The starting design was an antibody Fv modelled against a DUF551 domain-containing protein, with both chains touching the target.

Target sequence: MERNIDMGQTVEEAAHFFAESRSSGSALPAYYHGFIAGAEWQAKQSPWISVEERLPECNTEVVIYHEYRFYVGFMYYSMKSIWWRVNEDERTDMIVSEYDFWMPIPDLGE

Starting design: VH: EVQLVQSGAEVKKPGASVKVSCKASGYSISISVIHWVRQAPGQGLEWMGRIIVRRGRTNYAQKFQGRVTMTRDTSISTAYMELSRLRSDDTAVYYCARYWLKYWGQGTLVTVSS VL: QSVLTQPPSVSEAPRQRVTISCSGSSSNIGSNKVHWYQQLPGKAPKLLIYLDFIRNAGVSDRFSGSKSGTSASLAISGLQSEDEADYYCAAGDNGGTITVFGGGTKLTVL

Folding the sequences together gives this model.
Amino acid sequence: MERNIDMGQTVEEAAHFFAESRSSGSALPAYYHGFIAGAEWQAKQSPWISVEERLPECNTEVVIYHEYRFYVGFMYYSMKSIWWRVNEDERTDMIVSEYDFWMPIPDLGE
Amino acid sequence: EVQLVQSGAEVKKPGASVKVSCKASGYSISISVIHWVRQAPGQGLEWMGRIIVRRGRTNYAQKFQGRVTMTRDTSISTAYMELSRLRSDDTAVYYCARYWLKYWGQGTLVTVSS
Amino acid sequence: QSVLTQPPSVSEAPRQRVTISCSGSSSNIGSNKVHWYQQLPGKAPKLLIYLDFIRNAGVSDRFSGSKSGTSASLAISGLQSEDEADYYCAAGDNGGTITVFGGGTKLTVL
């Protein structure tokens, strides 16, 4: 169950709150746009894919929902675990949780 | 701790149906993909199908098309597998499992006998 | 008849190494990931190896998985009497929408 997103707000209010609670410079637009894309997909059908349902291809950049935060990064494997490597300033690897979701990078009309 | 707890053993006559339940405790089943796997006495594992709980979408093994129905009730974190028109060779332990078959229920023995 | 082919049984002496094969096709092993399970008598199966080679948490490094083309292998080194069990391979098929199992391999440690 996705516990964090409360549908009592407008989607824009929730997106701003979420993005600001994660504020880290260059990542803010991705957080805002990821939240909006998720909410819009809810109206049509969720674009989010649970890791239990299907994994992304390794080394392919995707939008990640992990432990109540959004990231941009890719999946890779080690002998003991599945990992996310994210494009944040600290750039720490995170073990993939069974509660994680991902989606392809939205195509914004290239 | 997260567990999958299945309904108890059942004895059925040929031609009847059985519905086995699989309840998740410790988390919501809504994000799960629940698989059903059976094992006849002395035999190997046989995949029956799956349900993507969040989407309600099912995929069944061809052998069971037309006889199996997999459903869920997310309000009680429970998945179901119903097998109809039972025959004696449907006697097996029926398992539910999730997360690439990492977490398994304890199994439900279904015996089909006249 | 199982979609994936495993030898029905293998045996080897304690402390030695054994390999269990799993042979499939391009639609399953060739295009999808392989998982391996150990089943002790009277117990539900236990996941050993997932995504071709990743060891599940708590599984000894004596167990390893590999894949080449349409075949996969489970290797067990340093055999112990506790390793006596049935071993199953599994893989996705039909684009990953279904799962297929091997027929199982009974391992005996002499």

Numbering runs sequentially along each chain. All structures and effects on binding came from computational prediction, not laboratory measurement.

The heavy chain faced an acidic patch. Heavy-chain Arg54 and Arg55 formed salt bridges with target Glu53, and heavy-chain Arg98 with target Glu52 and Glu98, while heavy-chain Ile31 rested on target Tyr99 and Phe101. The light chain, mainly through CDR-L2, covered target Leu55 and the stretch from Tyr77 to Ile82.

## Variant 1

With light-chain Ile54Phe, the complex was predicted to be far less stable. The isoleucine had nestled against target Tyr77, Lys80 and Ser81. A rigid ring may have been too bulky there, but the variant had no reliable binding pose to inspect. The start remained the working design.

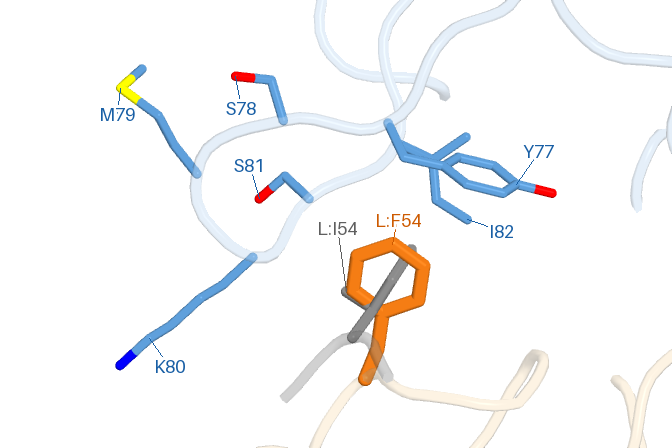
Light-chain Ile54Phe is shown beside target Tyr77 through Ile82, with the old side chain gray, the new one orange and target residues blue. Each close-up shows one of several predicted models, with close polar atoms joined by dashes; the text follows the consensus of the predictions, so the two can differ.

## Variant 2

Against the working design, heavy-chain Val33Lys lost heavily on predicted affinity. The valine had touched target Glu52 and Glu53, its backbone hydrogen-bonding to Glu52. Lysine offered a complementary charge, yet the binder could not be placed with confidence, suggesting that compact shape mattered more here.

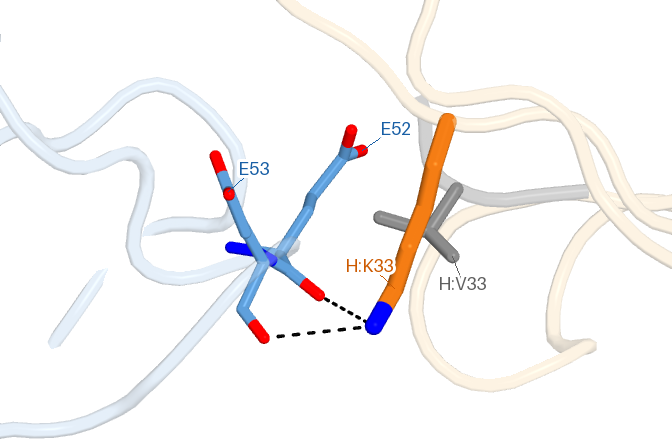
Heavy-chain Val33Lys is shown with target Glu52 and Glu53.

## Variant 3

The binder bearing heavy-chain Val33Tyr, Ile52Arg and Trp100Phe with light-chain Arg55Val fell far short of the working design in prediction. Two aliphatic side chains against target Glu53 grew larger, while the ring that had covered target Leu55 and Ile82 shrank. No dependable pose emerged, and no single substitution could be blamed.

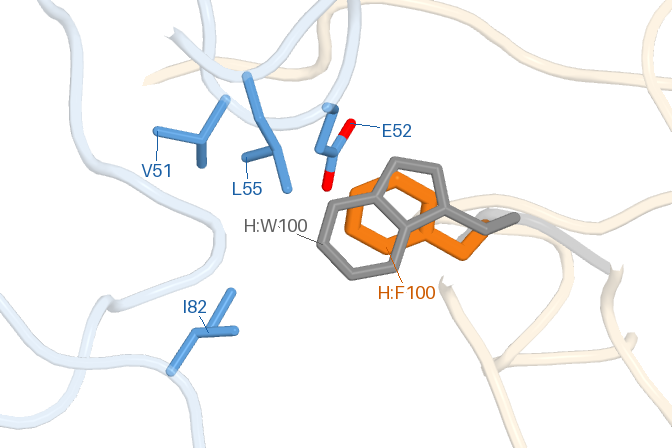
Heavy-chain Trp100Phe is shown with target Val51, Glu52, Leu55 and Ile82.

## Variant 4

Heavy-chain Ser28Ala and Arg54Ala with light-chain Tyr50Arg and Ile54Ser sent predicted affinity sharply down. Heavy-chain Arg54 had paired with target Glu53, hydrogen-bonded to the target Trp48 backbone and leaned on target Phe101, roles beyond alanine's reach. Both light-chain substitutions also replaced packing side chains with more polar ones. The resulting pose was uncertain.

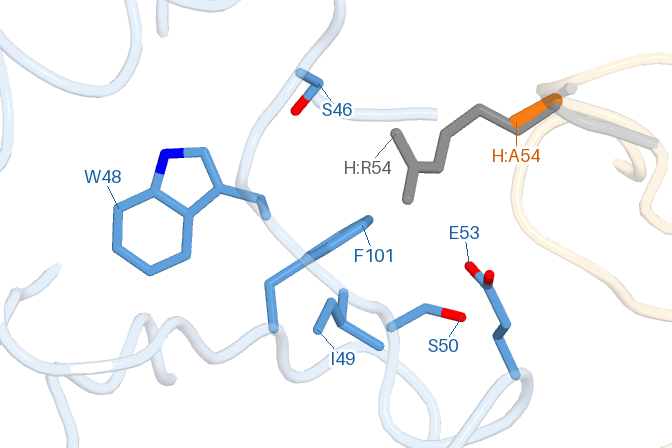
Heavy-chain Arg54Ala is overlaid on the earlier pose near target Trp48, Glu53 and Phe101.

## Variant 5

Once the binder acquired heavy-chain Tyr99Glu, the modelled complex was much less stable. The tyrosine had lain against target Glu52 and Glu98, with a backbone hydrogen bond to Glu52. A carboxylate between two acids probably met repulsion, although no trustworthy pose confirmed this.

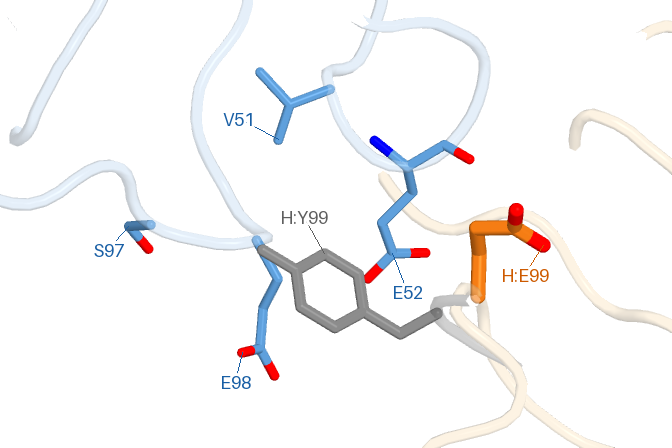
Heavy-chain Tyr99Glu is shown with target Val51, Glu52, Ser97 and Glu98.

## Variant 6

Heavy-chain Ser32Lys, Val33Asp and Ile52Phe with light-chain Arg55Met lost to the working design by a wide margin in predicted affinity. The aspartate brought negative charge to where valine had touched target Glu52 and Glu53. That was a plausible liability, but the accompanying changes and an unresolved pose left the cause open.

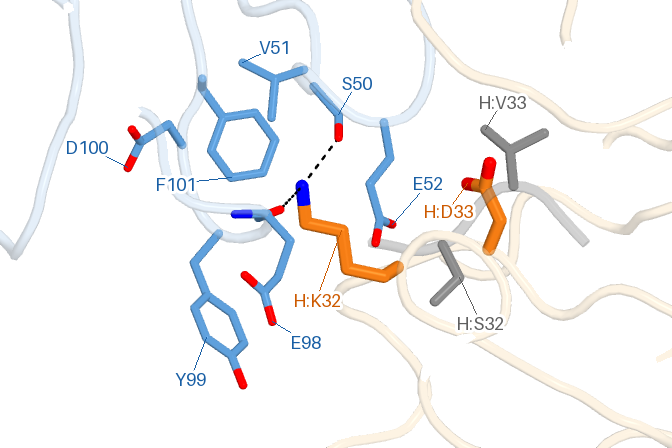
Heavy-chain Ser32Lys and Val33Asp are shown near target Glu52, Glu98, Tyr99 and Phe101.

## Variant 7

The binder bearing heavy-chain Tyr27Phe, Ser32Phe and Trp100Met with light-chain Arg55Ile outperformed the working design in prediction. In CDR-H1, Phe27 settled on target Tyr99 and Phe32 on target Glu52, where their predecessors had only grazed. Heavy-chain Tyr99 also gained contact with target Val51.

Heavy-chain Met100 gave up the tryptophan's packing and merely brushed target Ile82. Light-chain Ile55 kept the backbone-to-backbone hydrogen bond with target Met79, a bond that uses no side-chain atoms. Closer CDR-H1 packing may have outweighed the loss, though no substitution was isolated. All four were carried forward as the working design.

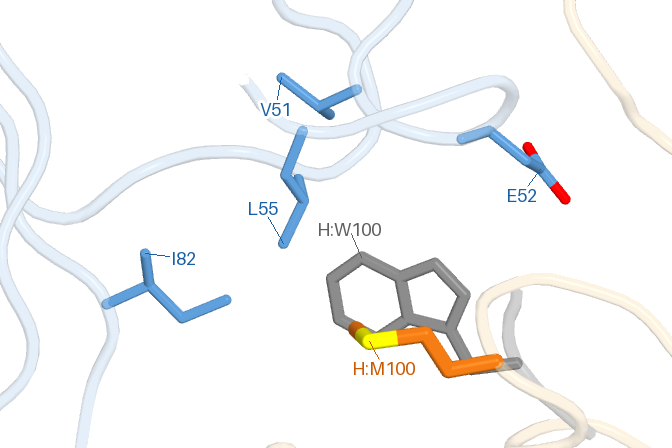
Heavy-chain Trp100Met is shown with target Val51, Glu52, Leu55 and Ile82.

## Variant 8

Light-chain Tyr50Glu brought predicted affinity steeply down. This framework tyrosine had rested on target Ile82, whereas glutamate, a poor partner for a hydrocarbon side chain, found no lasting contact. Heavy-chain Arg55 also lost its packing against target Glu53, suggesting that the disturbance spread across the interface.

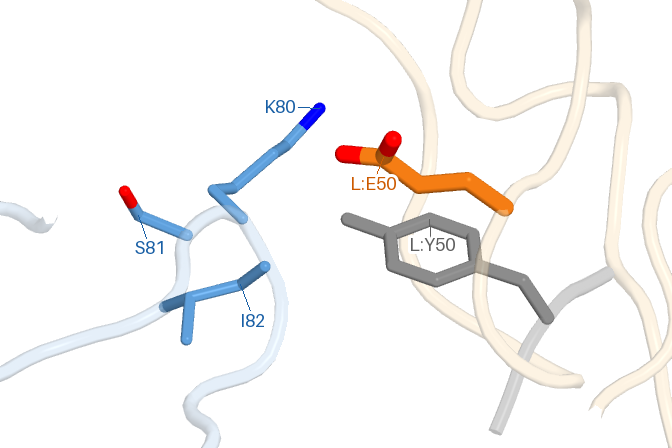
Light-chain Tyr50Glu is shown with target Lys80, Ser81 and Ile82.

## Variant 9

With heavy-chain Ile31Arg, Phe32Ser and Arg55Tyr plus light-chain Leu51Tyr, the complex was expected to be far less stable. All four original residues had contacted the target, and no convincing pose remained. Heavy-chain Arg55 may have been a costly loss, since it had supplied a salt bridge to target Glu53 and a hydrogen bond to the target Trp48 backbone.

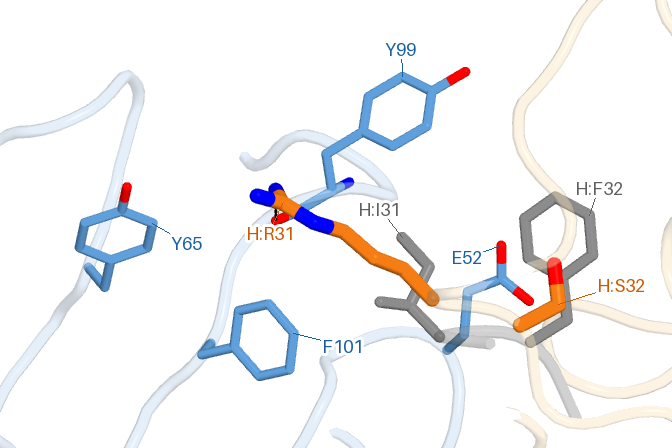
Heavy-chain Ile31Arg and Phe32Ser are shown with target Glu52, Tyr65, Tyr99 and Phe101.

## Variant 10

Against the working design, heavy-chain Val33Arg, Arg98Tyr and Tyr103Asn with light-chain Ile54Glu lost badly on computed affinity. The set removed the arginine bridging target Glu52 and Glu98, along with the tyrosine hydrogen-bonded to Glu98. A new arginine at heavy-chain position 33 did not rescue the combination, whose placement was uncertain.

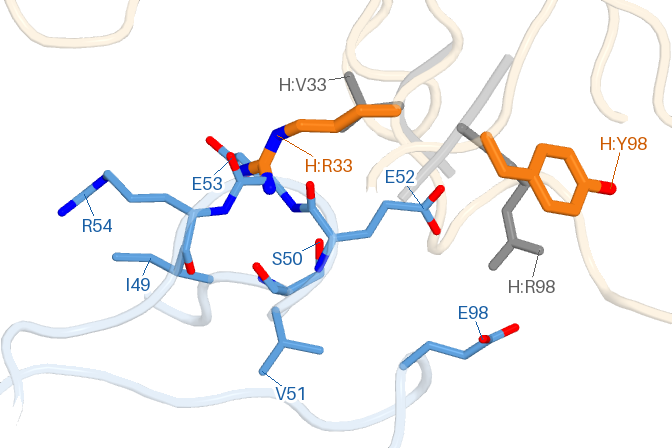
Heavy-chain Val33Arg and Arg98Tyr are overlaid on the earlier pose near target Glu52, Glu53 and Glu98.

## Variant 11

The binder bearing heavy-chain Tyr103Leu greatly underperformed the working design in prediction. Tyrosine had both touched and hydrogen-bonded to target Glu98; leucine, shorter and without a hydroxyl, made no persistent contact.

The neighbours shifted too. Heavy-chain Phe32 and Leu101 gained contact with target Glu98, but heavy-chain Phe27, Arg98 and Tyr99 lost packing against target Tyr99, Glu52 and Val51, respectively. Heavy-chain Tyr103 therefore seemed to help position the surrounding interface.

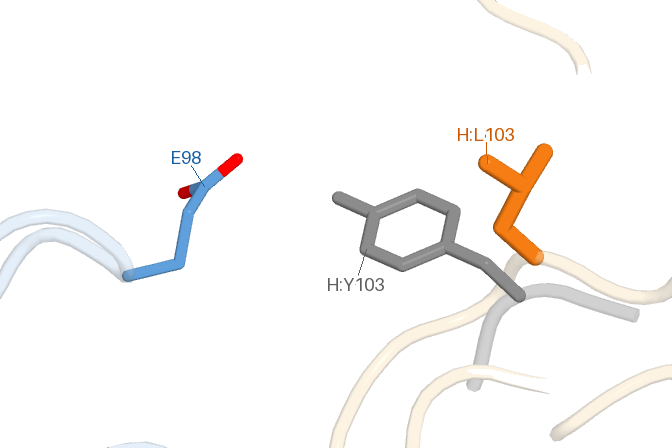
Heavy-chain Tyr103Leu is shown with target Glu98.

## Variant 12

Light-chain Leu51Phe moved predicted affinity down. Leucine had fitted among target Leu55, Tyr77 and Ile82, and phenylalanine kept the first two but lost Ile82. Hydrophobicity alone was apparently insufficient, with a branched side chain suiting this site better than a flat ring.

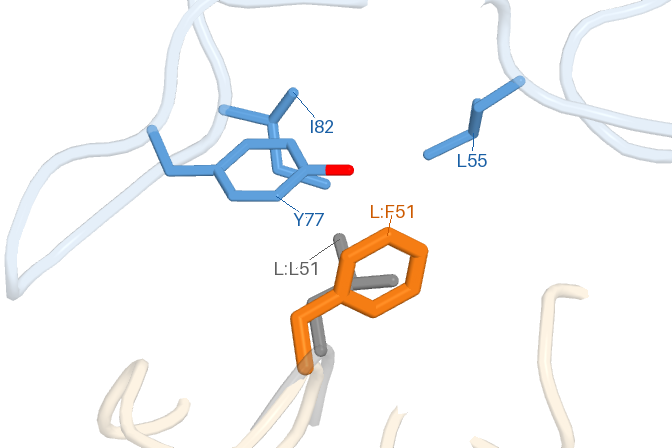
Light-chain Leu51Phe is shown with target Leu55, Tyr77 and Ile82.

## Variant 13

With heavy-chain Arg50Ile, the complex was predicted to be much less stable. The arginine had only skimmed target Glu53, so direct contacts did not explain the drop or the lack of a reliable pose. Its charge may have acted at a distance, or it may have supported nearby loops.

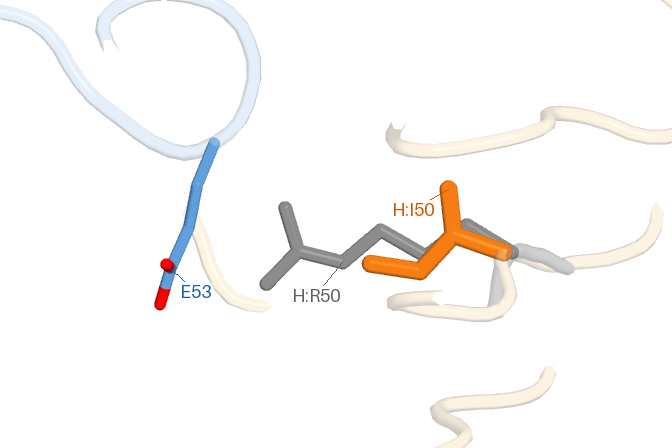
Heavy-chain Arg50Ile is overlaid on the earlier pose beside target Glu53.

## Variant 14

Against the working design, heavy-chain Phe27Ile won on predicted affinity. Isoleucine lay against target Tyr99 as phenylalanine had, so this contact needed no aromatic ring on the binder. Heavy-chain Tyr99 meanwhile lost its contact with target Val51, and the contacts alone did not explain the gain. The substitution joined the working design.

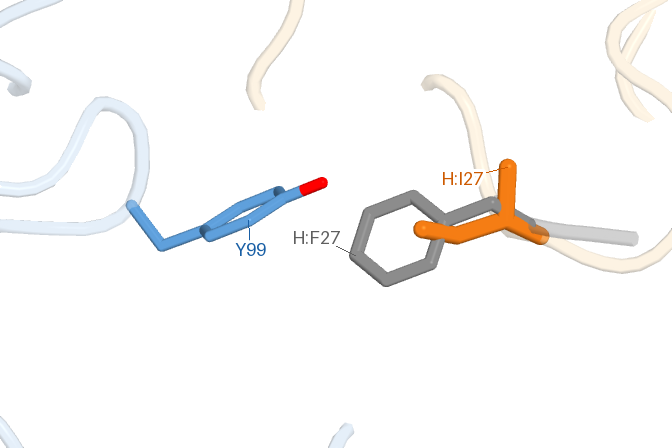
Heavy-chain Phe27Ile is shown beside target Tyr99, with the old binder overlaid on the new pose.

## Variant 15

The binder bearing heavy-chain Ile27Tyr and Phe32Ser with light-chain Leu51Tyr and Ile55Arg fell far behind the working design in prediction. Three substitutions restored starting residues. Heavy-chain Tyr27 and Ser32 again scarcely reached target Tyr99 and Glu52, and light-chain Arg55 this time lacked the backbone bond to target Met79.

Light-chain Tyr51, like phenylalanine before it, missed target Ile82, although light-chain Ile54 picked up that contact. The losses plausibly added together.

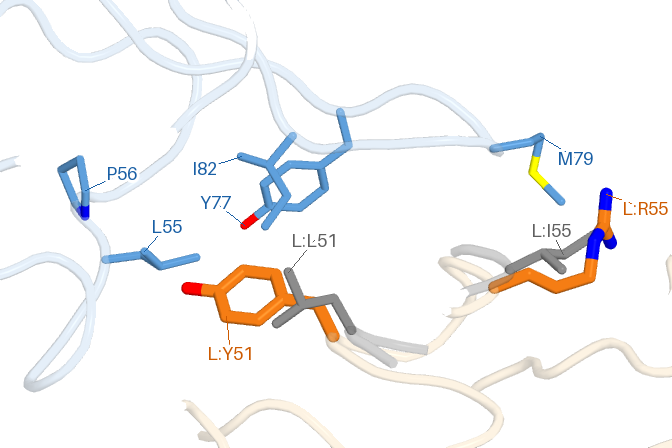
Light-chain Leu51Tyr and Ile55Arg are shown near target Leu55, Tyr77, Met79 and Ile82.

## Variant 16

Heavy-chain Ser28Thr, Ile31Arg, Phe32Ser and Tyr99Phe lowered predicted affinity. Heavy-chain Arg31 kept the packing against target Tyr99 and Phe101, and added hydrogen bonds from its backbone to target Ser50 and from its side chain to the target Tyr99 backbone. Heavy-chain Phe99 preserved the tyrosine's contacts, and Thr28 made no steady ones.

However, heavy-chain Ser32 hardly met target Glu52, and heavy-chain Tyr103 let go of target Glu98. The new hydrogen bonds apparently did not repay those losses.

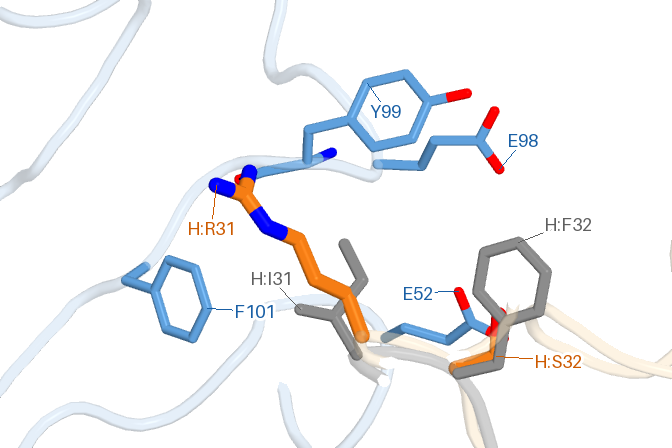
Heavy-chain Ile31Arg and Phe32Ser are shown with target Glu52, Glu98, Tyr99 and Phe101.

## Variant 17

With heavy-chain Arg98Ser and light-chain Tyr50Ile, Phe53Leu and Ile54Asn, the modelled complex was far less stable. Serine could not replace the salt bridges to target Glu52 and Glu98, and the light-chain substitutions altered side chains that had lined the target's Tyr77 to Ile82 stretch. No credible pose emerged, and the effects could not be separated.

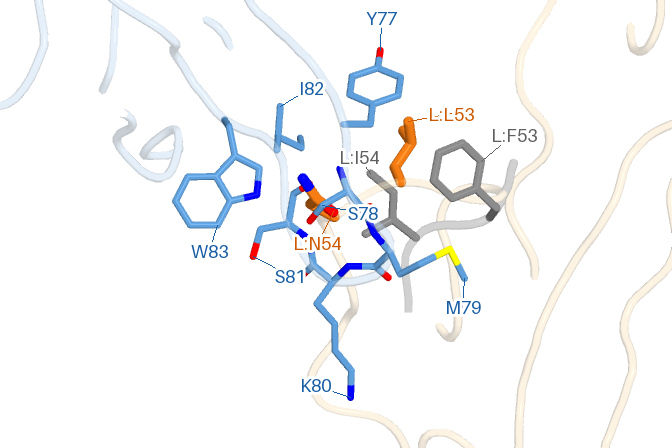
Light-chain Ile54Asn and Phe53Leu are overlaid on the earlier pose beside target Tyr77 through Trp83.

## The resulting design

The best design by prediction was variant 14, which differed from the start by heavy-chain Tyr27Ile, Ser32Phe and Trp100Met and light-chain Arg55Ile. Its interface was modelled with moderate confidence.

Final design: VH: EVQLVQSGAEVKKPGASVKVSCKASGISISIFVIHWVRQAPGQGLEWMGRIIVRRGRTNYAQKFQGRVTMTRDTSISTAYMELSRLRSDDTAVYYCARYMLKYWGQGTLVTVSS VL: QSVLTQPPSVSEAPRQRVTISCSGSSSNIGSNKVHWYQQLPGKAPKLLIYLDFIINAGVSDRFSGSKSGTSASLAISGLQSEDEADYYCAAGDNGGTITVFGGGTKLTVL

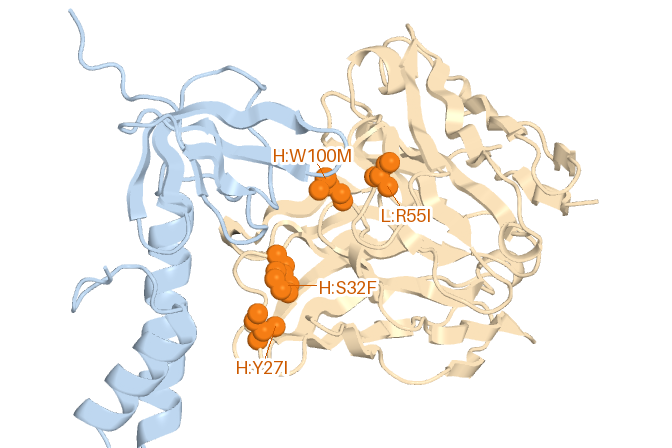
The whole final complex is shown with the target pale blue, the binder pale orange and side chains that differ from the start as orange spheres.

Around target Glu52, Glu53 and Glu98, the predictions favored keeping heavy-chain arginines 50, 54, 55 and 98, although only Arg50 was changed alone. They also favored a compact valine at heavy-chain 33, a ring at 99 and a hydrogen-bonding tyrosine at 103. In CDR-H1 they preferred nonpolar packing, with Ile27 and Ile31 against the target's aromatic residues and Phe32 against target Glu52; of these three, only position 27 was tested separately.

On the light chain, they favored Tyr50, Leu51, Phe53 and Ile54 covering the target's Tyr77 to Ile82 stretch, with the backbone of light-chain residue 55 bonded to target Met79. They disfavored rings at light-chain 51 and 54, glutamate at light-chain 50 or heavy-chain 99, and charged or bulky residues at heavy-chain 33, even when the charge complemented the target.